Design review of a minibinder against a bacterial sterol-binding domain protein

The target is a bacterial sterol-binding domain protein, and the binder is a helical design of 68 residues.

Target sequence: MNIPNNISIKELLTEYSPKMAQELLADSGKAAELDGTQFKLVVDVDGDKYSYQVTNGKEFDVQEADLDSAQARVMISKEDLEKMIATSNLDMLLGIQNDLSRAKYEALSRVKGCMVAELENDDGSKFTIRAVLNETEAPTATFKMKTTDSAALVRKETSPVTLFMGGQMKIEGDMAFAMSTQPLFT

Starting binder: MTLDEKAKNYVEQMTFFGGDIEEWEKNYDKALENALKFYGITDPADREEAKRLFREHYDKAKAEEENA

Computed backbone of the complex, before any changes:
């Protein structure tokens, strides 16, 4: 699915992202197994909040507002997000809502801490994405990899163990926490 | 950390990312060199000992995975 390179952050987060997530969930055939769940996500762009509530895998509620609590709070700078849009590098940012299943919902609900993705671009610049899981800011682990490797990981074209063993993914911080996040990559 | 602890720790990280034995075998040589670089093991005698210890811990992890 293609997201235009010339859209605003608001258009991305309130129109394209939720439509993409809804279409992918429908195409996966996994919406029915989400009956009885309420998935909550907040995307925070330099303090500007965009919330997503998916009820029973069917009702997508998107607002320019915060939530009292969320399974994930994904934080990114405006500068990084604008560059991600311009260069079509949105896979890691949108990975959580684009891969919903009962198994991922349950796995996400058990992980508490902050995951940081540091993605290195070909031009030497970096994207930083922070995900605070279940309102828990510590412990923290940082996953470092090339932006292209992160896209391959999200698209399931490679695996965490392959990237780790090949040296394309490096982990810093609380190692026990980092290891606990493994179910989120499957 | 001792060389043994470094080798053991690196293999433990590898196993927590899952995957199967085929993936591990395909990437073994890269993983060994990356482990030596990650821990800054540069002395030739230390590198040879670390390679031996990495193989030892790797073989244990492989055997456990084969029996799982």
């Amino acid at each position: 699915m293609n997201i235009p390179n010339n859209i605003s952050i608001k258009e991305l987060l309130t129109e394209y992202s939720p439509k993409m997530a809804q279409e992918l969930l429908a195409d996966s055939g996994k919406a029915a197994e989400l009956d009885g769940t309420q998935f909550k996500l907040v995307v925070d762009v330099d303090g500007d909040k965009y919330s997503y509530q998916v009820t029973n895998g069917k009702e997508f509620d998107v607002q320019e507002a915060d939530l009292d609590s969320a399974q994930a709070r994904v934080m990114i700078s405006k500068e990084d997000l604008e560059k991600m849009i311009a260069t079509s590098n949105l896979d890691m940012l949108l990975g959580i809502q684009n891969d919903l299943s009962r198994a991922k919902y349950e796995a996400l609900s058990r992980v508490k801490g902050c995951m940081v993705a540091e993605l290195e671009n070909d031009d030497g610049s970096k994207f930083t994405i922070r995900a605070v899981l279940n309102e828990t800011e510590a412990p923290t682990a940082t996953f470092k990899m090339k932006t292209t490797d992160s896209a391959a990981l999200v698209r399931k074209e490679t695996s965490p163990v392959t990237l780790f063993m090949g040296g394309q993914m490096k982990i810093e911080g609380d190692m026990a926490f980092a290891m606990s996040t493994q179910p989120l990559f499957t | 950390m001792t060389l043994d602890e470094k080798a053991k720790n690196y293999v433990e990280q590898m196993t927590f990312f899952g995957g199967d034995i085929e993936e591990w075998e395909k990437n073994y040589d890269k993983a060994l060199e990356n482990a030596l670089k990650f821990y800054g093991i540069t002395d030739p005698a230390d590198r040879e000992e670390a390679k031996r210890l990495f193989r030892e811990h790797y073989d244990k992890a492989k055997a456990e995975e084969e029996n799982a």

All structures and binding effects described here come from modeling, and none has been tested experimentally. Residues numbered above 68 belong to the target; the others are the binder's.

The starting design sits with its first two helices against a largely nonpolar surface. From helix 1, Tyr10, Gln13, Met14 and Phe17 surround the target's Phe164, while Phe16 rests on Met179. From helix 2, Trp24, Asn27 and Ala31 gather around Met165, and Glu23 hydrogen-bonds to Ser159 and Thr162. Each trial modifies the parent, the best design up to that point.

Trial 1. E12Q, F16Q and A31M together are predicted to weaken binding. The variant has no reliable pose, so its contacts are unknown. In the parent, Glu12 grazes Met179, Phe16 lies against it, and Ala31 makes a backbone hydrogen bond with Met165. A polar glutamine at 16 or extra bulk at 31 could be responsible. The parent stays.

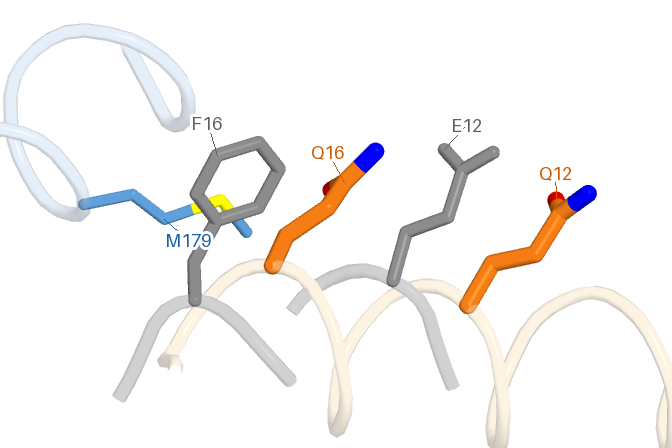
F16Q and E12Q near the target's Met179, with old side chains gray, new ones orange and target residues blue. Here and below, any dashes link polar atoms that lie close in one sampled model; the text counts only contacts that most of the models share.

Trial 2. With F17L, G18L and N27Y, predicted affinity decreases. The parent's Phe17 contacts Pro160, Val161, Phe164, Met169 and Ile171, loop residue Gly18 brushes Val161, and Asn27 meets Met165. The model cannot place the variant confidently, and no single swap can be blamed. None is kept.

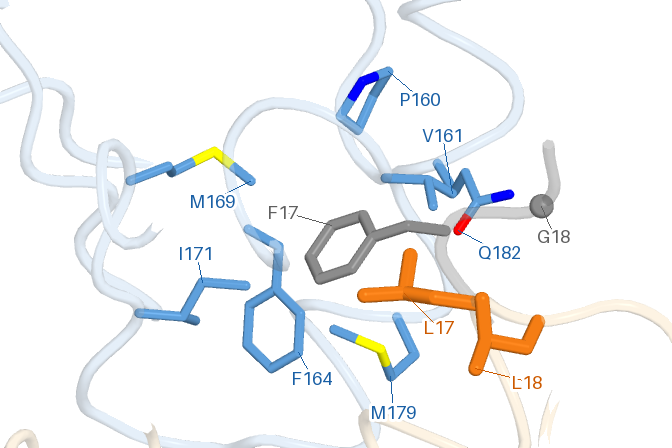
F17L and G18L beside the target's Pro160, Val161, Phe164, Met169 and Ile171.

Trial 3. Combining M14V, W24F and K30Y is predicted to weaken binding, and the parent stands. Met14 and Trp24 both touch Met165 in the parent, and Lys30 lies against Gly166. Shrinking two side chains around Met165 may leave it poorly covered, but without a dependable pose this is conjecture.

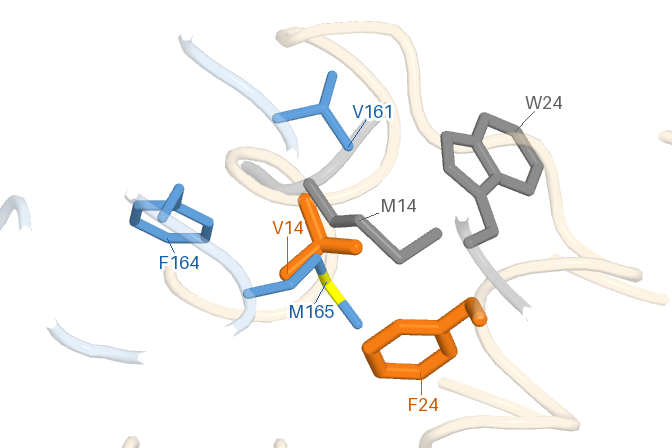
M14V and W24F with the target's Val161, Phe164 and Met165.

Trial 4. F17L alone is predicted to strengthen binding greatly. In helix 1, Leu17 touches the same five residues as phenylalanine: Pro160, Val161, Phe164, Met169 and Ile171. The gain therefore probably reflects fit, with leucine filling this nonpolar pocket more comfortably than a rigid ring. It also suggests that G18L, N27Y or both caused the loss in trial 2. This design becomes the parent.

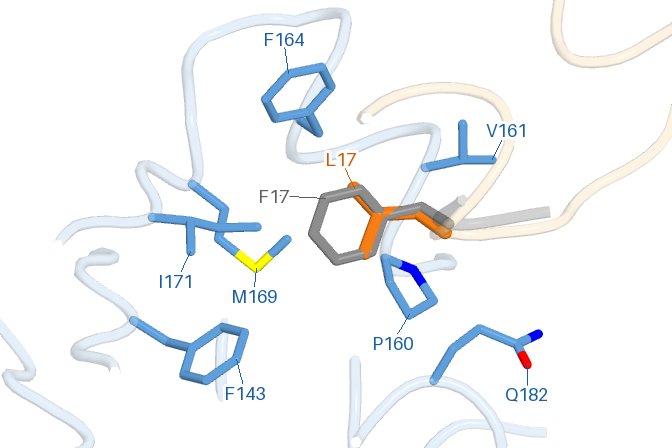
F17L among the target's Pro160, Val161, Phe164, Met169 and Ile171.

Trial 5. T15V leaves predicted affinity essentially unchanged. The swap replaces a hydroxyl with a methyl in helix 1, where neither side chain makes lasting contact with the target. The parent is retained.

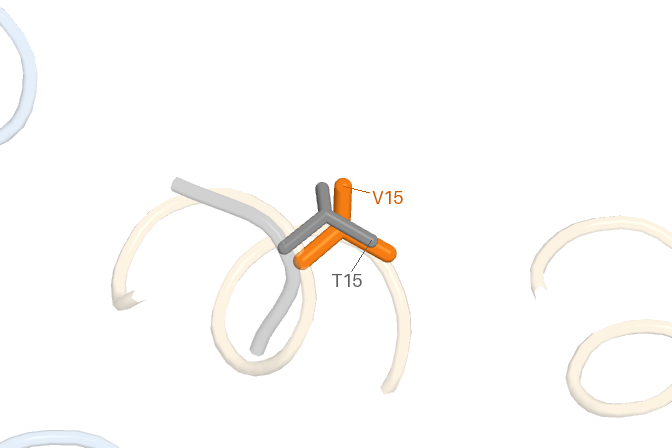
T15V, with no target residue near enough to draw.

Trial 6. Predicted affinity decreases sharply with M14L, L17F and G18L. The pose shifts: Leu14 keeps Phe164 but loses Met165, Leu18 now meets Met165, and Glu23 loses both hydrogen bonds and its contact with Val161. New bonds from Gln13 and Lys30 to the target's backbone evidently do not compensate. Undoing F17L probably contributes, although Phe17 reaches the same five residues. All three swaps are dropped.

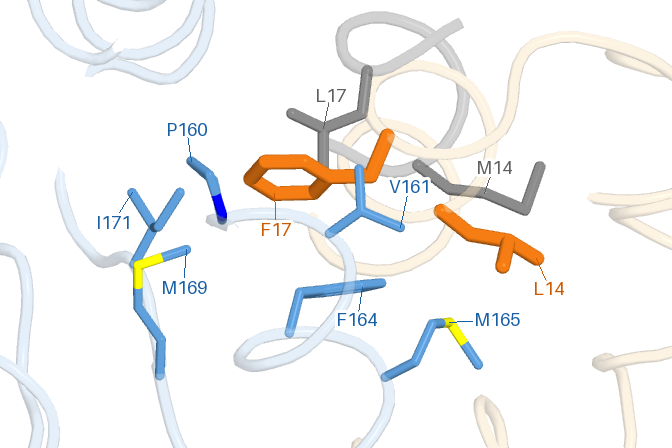
L17F and M14L near the target's Phe164, Met165 and Ile171, with the old binder laid onto the new pose.

Trial 7. E23L is predicted to weaken binding substantially. From helix 2, Glu23 hydrogen-bonds to Ser159 and Thr162 and leans on Val161. Leucine cannot make those bonds and only skims Val161, Thr162 and Met165. This polar spot appears to need a hydrogen-bonding partner, and Glu23 stays.

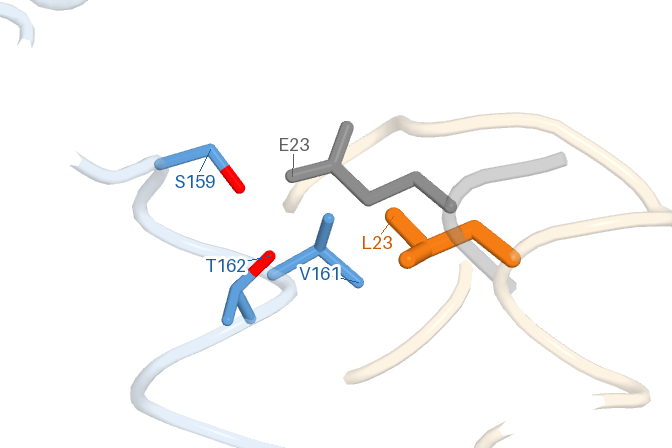
E23L facing the target's Ser159, Val161 and Thr162.

Trial 8. F16W, G18L and N27M bring a large decrease in predicted affinity. In the parent, Phe16 contacts Ala178, Met179 and Gln182, Gly18 sits lightly against Val161 and Gln182, and Asn27 touches Met165. All three swaps add bulk, so crowding is plausible, but no trustworthy pose emerges. Every variant carrying G18L has fared worse than its parent, though the swap is never tested alone. The parent is unchanged.

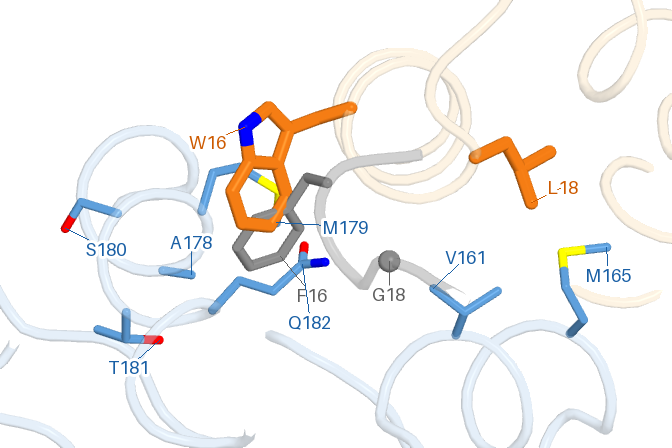
F16W and G18L near the target's Val161, Ala178, Met179 and Gln182.

Trial 9. L17A is predicted to weaken binding severely, so Leu17 remains. The variant has no well-defined pose. Alanine's single methyl presumably leaves the pocket between Pro160, Val161, Phe164, Met169 and Ile171 largely empty. Together with trial 4, this points to a preference for intermediate size.

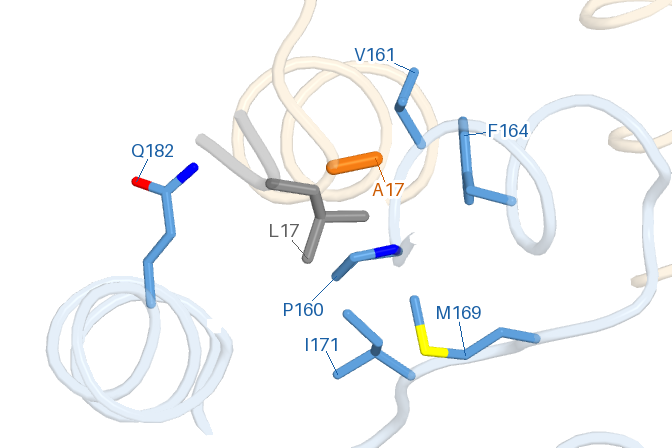
L17A amid the target's Pro160, Val161, Phe164, Met169 and Ile171.

Trial 10. Predicted affinity increases with D20S, F38I and E65K. These positions, in the loop, helix 2 and helix 3 respectively, have no persistent target contact before or after. Elsewhere, Asn34 trades its hydrogen bonds to the backbone of Met165 and Gly166 for one to the backbone of Phe164. The effect may be indirect, and the contacts do not explain it. All three swaps pass into the new parent.

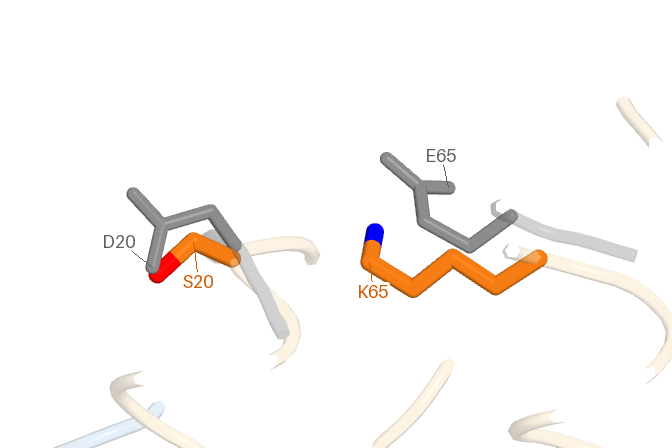
D20S and E65K, with no target residue close enough to show.

Trial 11. N9L, T15V and E25D are together predicted to strengthen binding. Leu9 in helix 1 brushes Met175 and Met179, which asparagine did not steadily reach, while positions 15 and 25 remain off the interface. Phe16 gains contacts with Phe143, Ile171 and Ala178, and Asn34 loses one with Gly167. Deeper seating of the Phe16 ring may account for the gain, though no individual swap can be credited. This design becomes the parent.

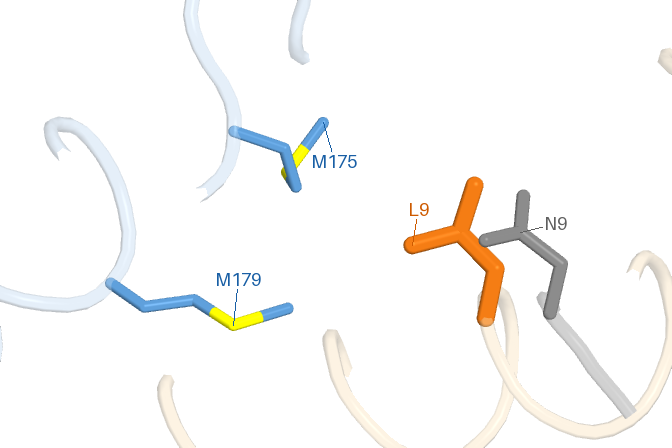
N9L beside the target's Met175 and Met179.

Trial 12. A31L causes a steep decrease in predicted affinity. Ala31 lies close enough to Met165 for their backbones to hydrogen-bond, and the leucine variant cannot be placed reliably. A larger side chain probably blocks that close approach, which would also fit A31M in trial 1. Ala31 is retained.

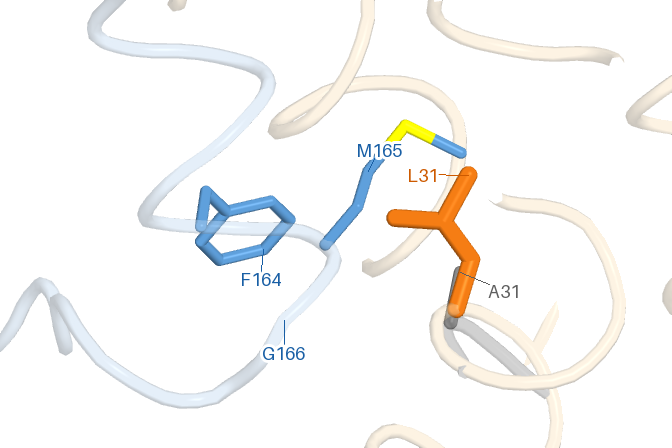
A31L near the target's Phe164, Met165 and Gly166, with the variant laid onto the earlier design's pose.

Trial 13. The combination of Q13L, F16Y and N34S is predicted to weaken binding. Leu13 adds Met179 to the contacts glutamine made, but Tyr16 keeps only Met179 and Gln182, losing Phe143, Ile171, Ala178 and Phe185. Its hydroxyl may be unwelcome in that nonpolar recess. The shorter Ser34 also loses the hydrogen bond to the Phe164 backbone. Either loss could matter, and the parent stays.

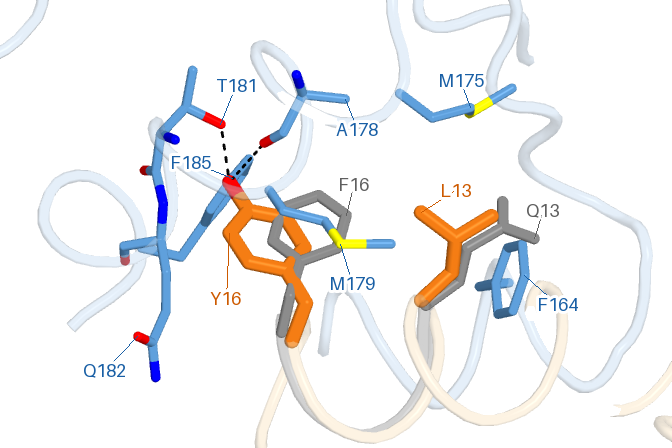
F16Y and Q13L with the target's Phe164, Met175, Met179, Gln182 and Phe185.

Trial 14. N27D makes no appreciable difference to predicted affinity. The similarly sized aspartate still rests on Met165, suggesting that this helix 2 position tolerates a negative charge. Trp24 loses contact with Val161, and Lys30 with Gly166, at no evident cost. The swap is not adopted.

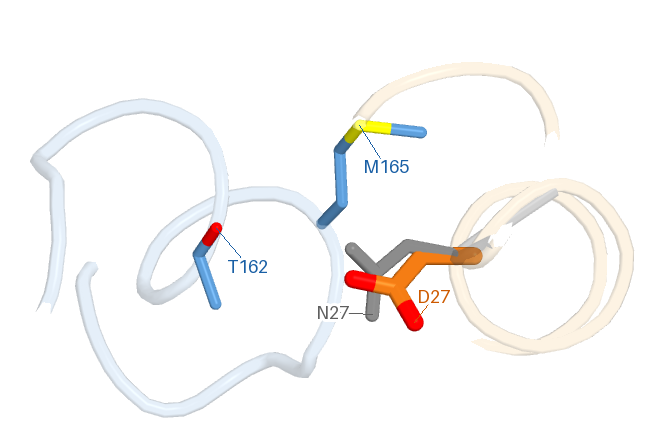
N27D next to the target's Thr162 and Met165.

Trial 15. With E23A, N34S and Y58F, predicted affinity decreases. Ala23 no longer reaches Ser159 or Thr162, Ser34 again lacks the bond to Phe164, and Trp24 loses Val161. In helix 3, position 58 only grazes Met165 with either ring. The missing hydrogen bonds are the likely cause, consistent with trial 7. The parent is kept.

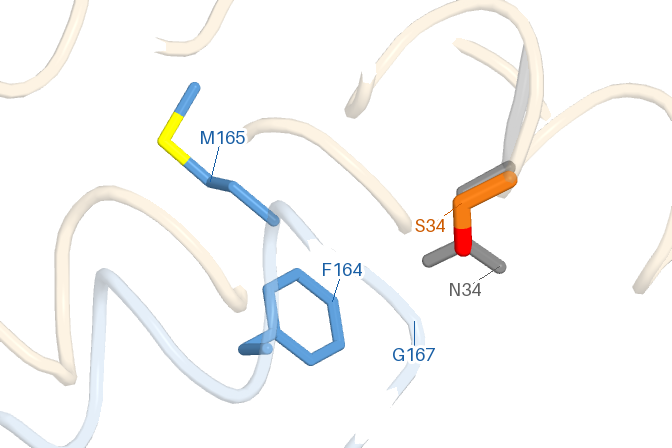
N34S near the target's Phe164, Met165 and Gly167.

Trial 16. E12D, F16L and L17I are predicted to weaken binding markedly. Asp12 loses a faint contact with Met179, while Leu16 keeps only Met179 of phenylalanine's partners. Ile17 gives up Met169, gaining Met179 and a backbone hydrogen bond to Gln182. Poorer filling of the adjoining pockets at 16 and 17 probably outweighs those additions. The swaps are discarded.

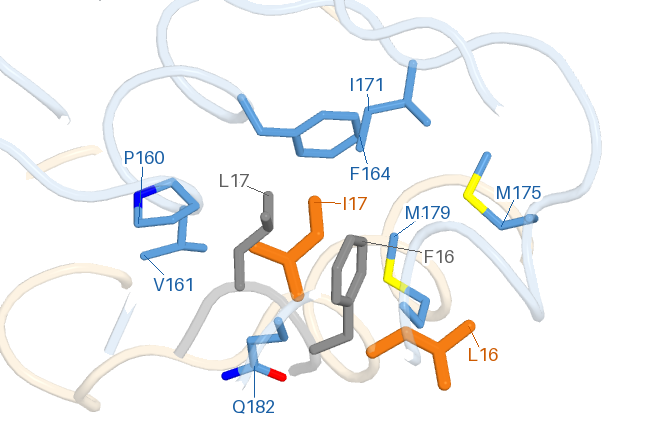
L17I and F16L near the target's Pro160, Phe164, Ile171, Met179 and Gln182.

The best design overall is that of trial 11, carrying N9L, T15V, F17L, D20S, E25D, F38I and E65K. Its interface is modeled with confidence, and it is predicted to bind much more strongly than the starting design.

Final binder: MTLDEKAKLYVEQMVFLGGSIEEWDKNYDKALENALKIYGITDPADREEAKRLFREHYDKAKAEKENA

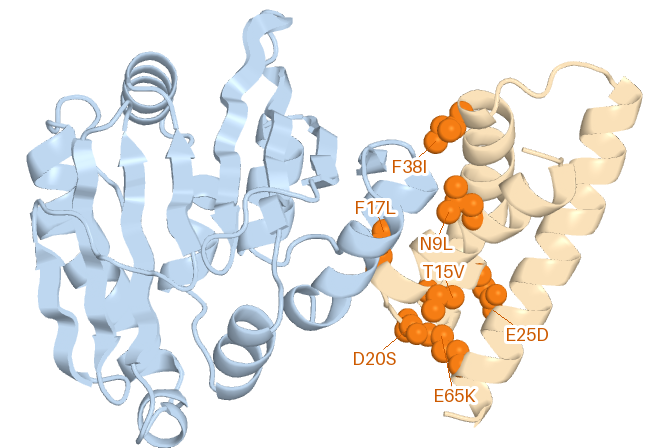
The final complex, with the target pale blue, the binder pale orange and side chains that differ from the start as orange spheres.

For this target, the predictions favor two neighboring nonpolar anchors on helix 1. Position 17 wants leucine in the pocket formed by Pro160, Val161, Phe164, Met169 and Ile171, where phenylalanine seems too bulky and alanine too small. Phenylalanine suits position 16, reaching toward Phe143, Ile171 and Phe185, although its alternatives appear only in combined swaps. Tyr10, Gln13, Met14 and Trp24 complete the cover over Phe164 and Met165.

On helix 2, the predictions favor Glu23 bonding to Ser159 and Thr162, a small alanine at 31 against Met165 and, less certainly, Asn34 reaching the target's backbone. They argue against removing the polar group at 23 or enlarging position 31. Added bulk at 18 or 27 is also suspect, on evidence from combined swaps alone.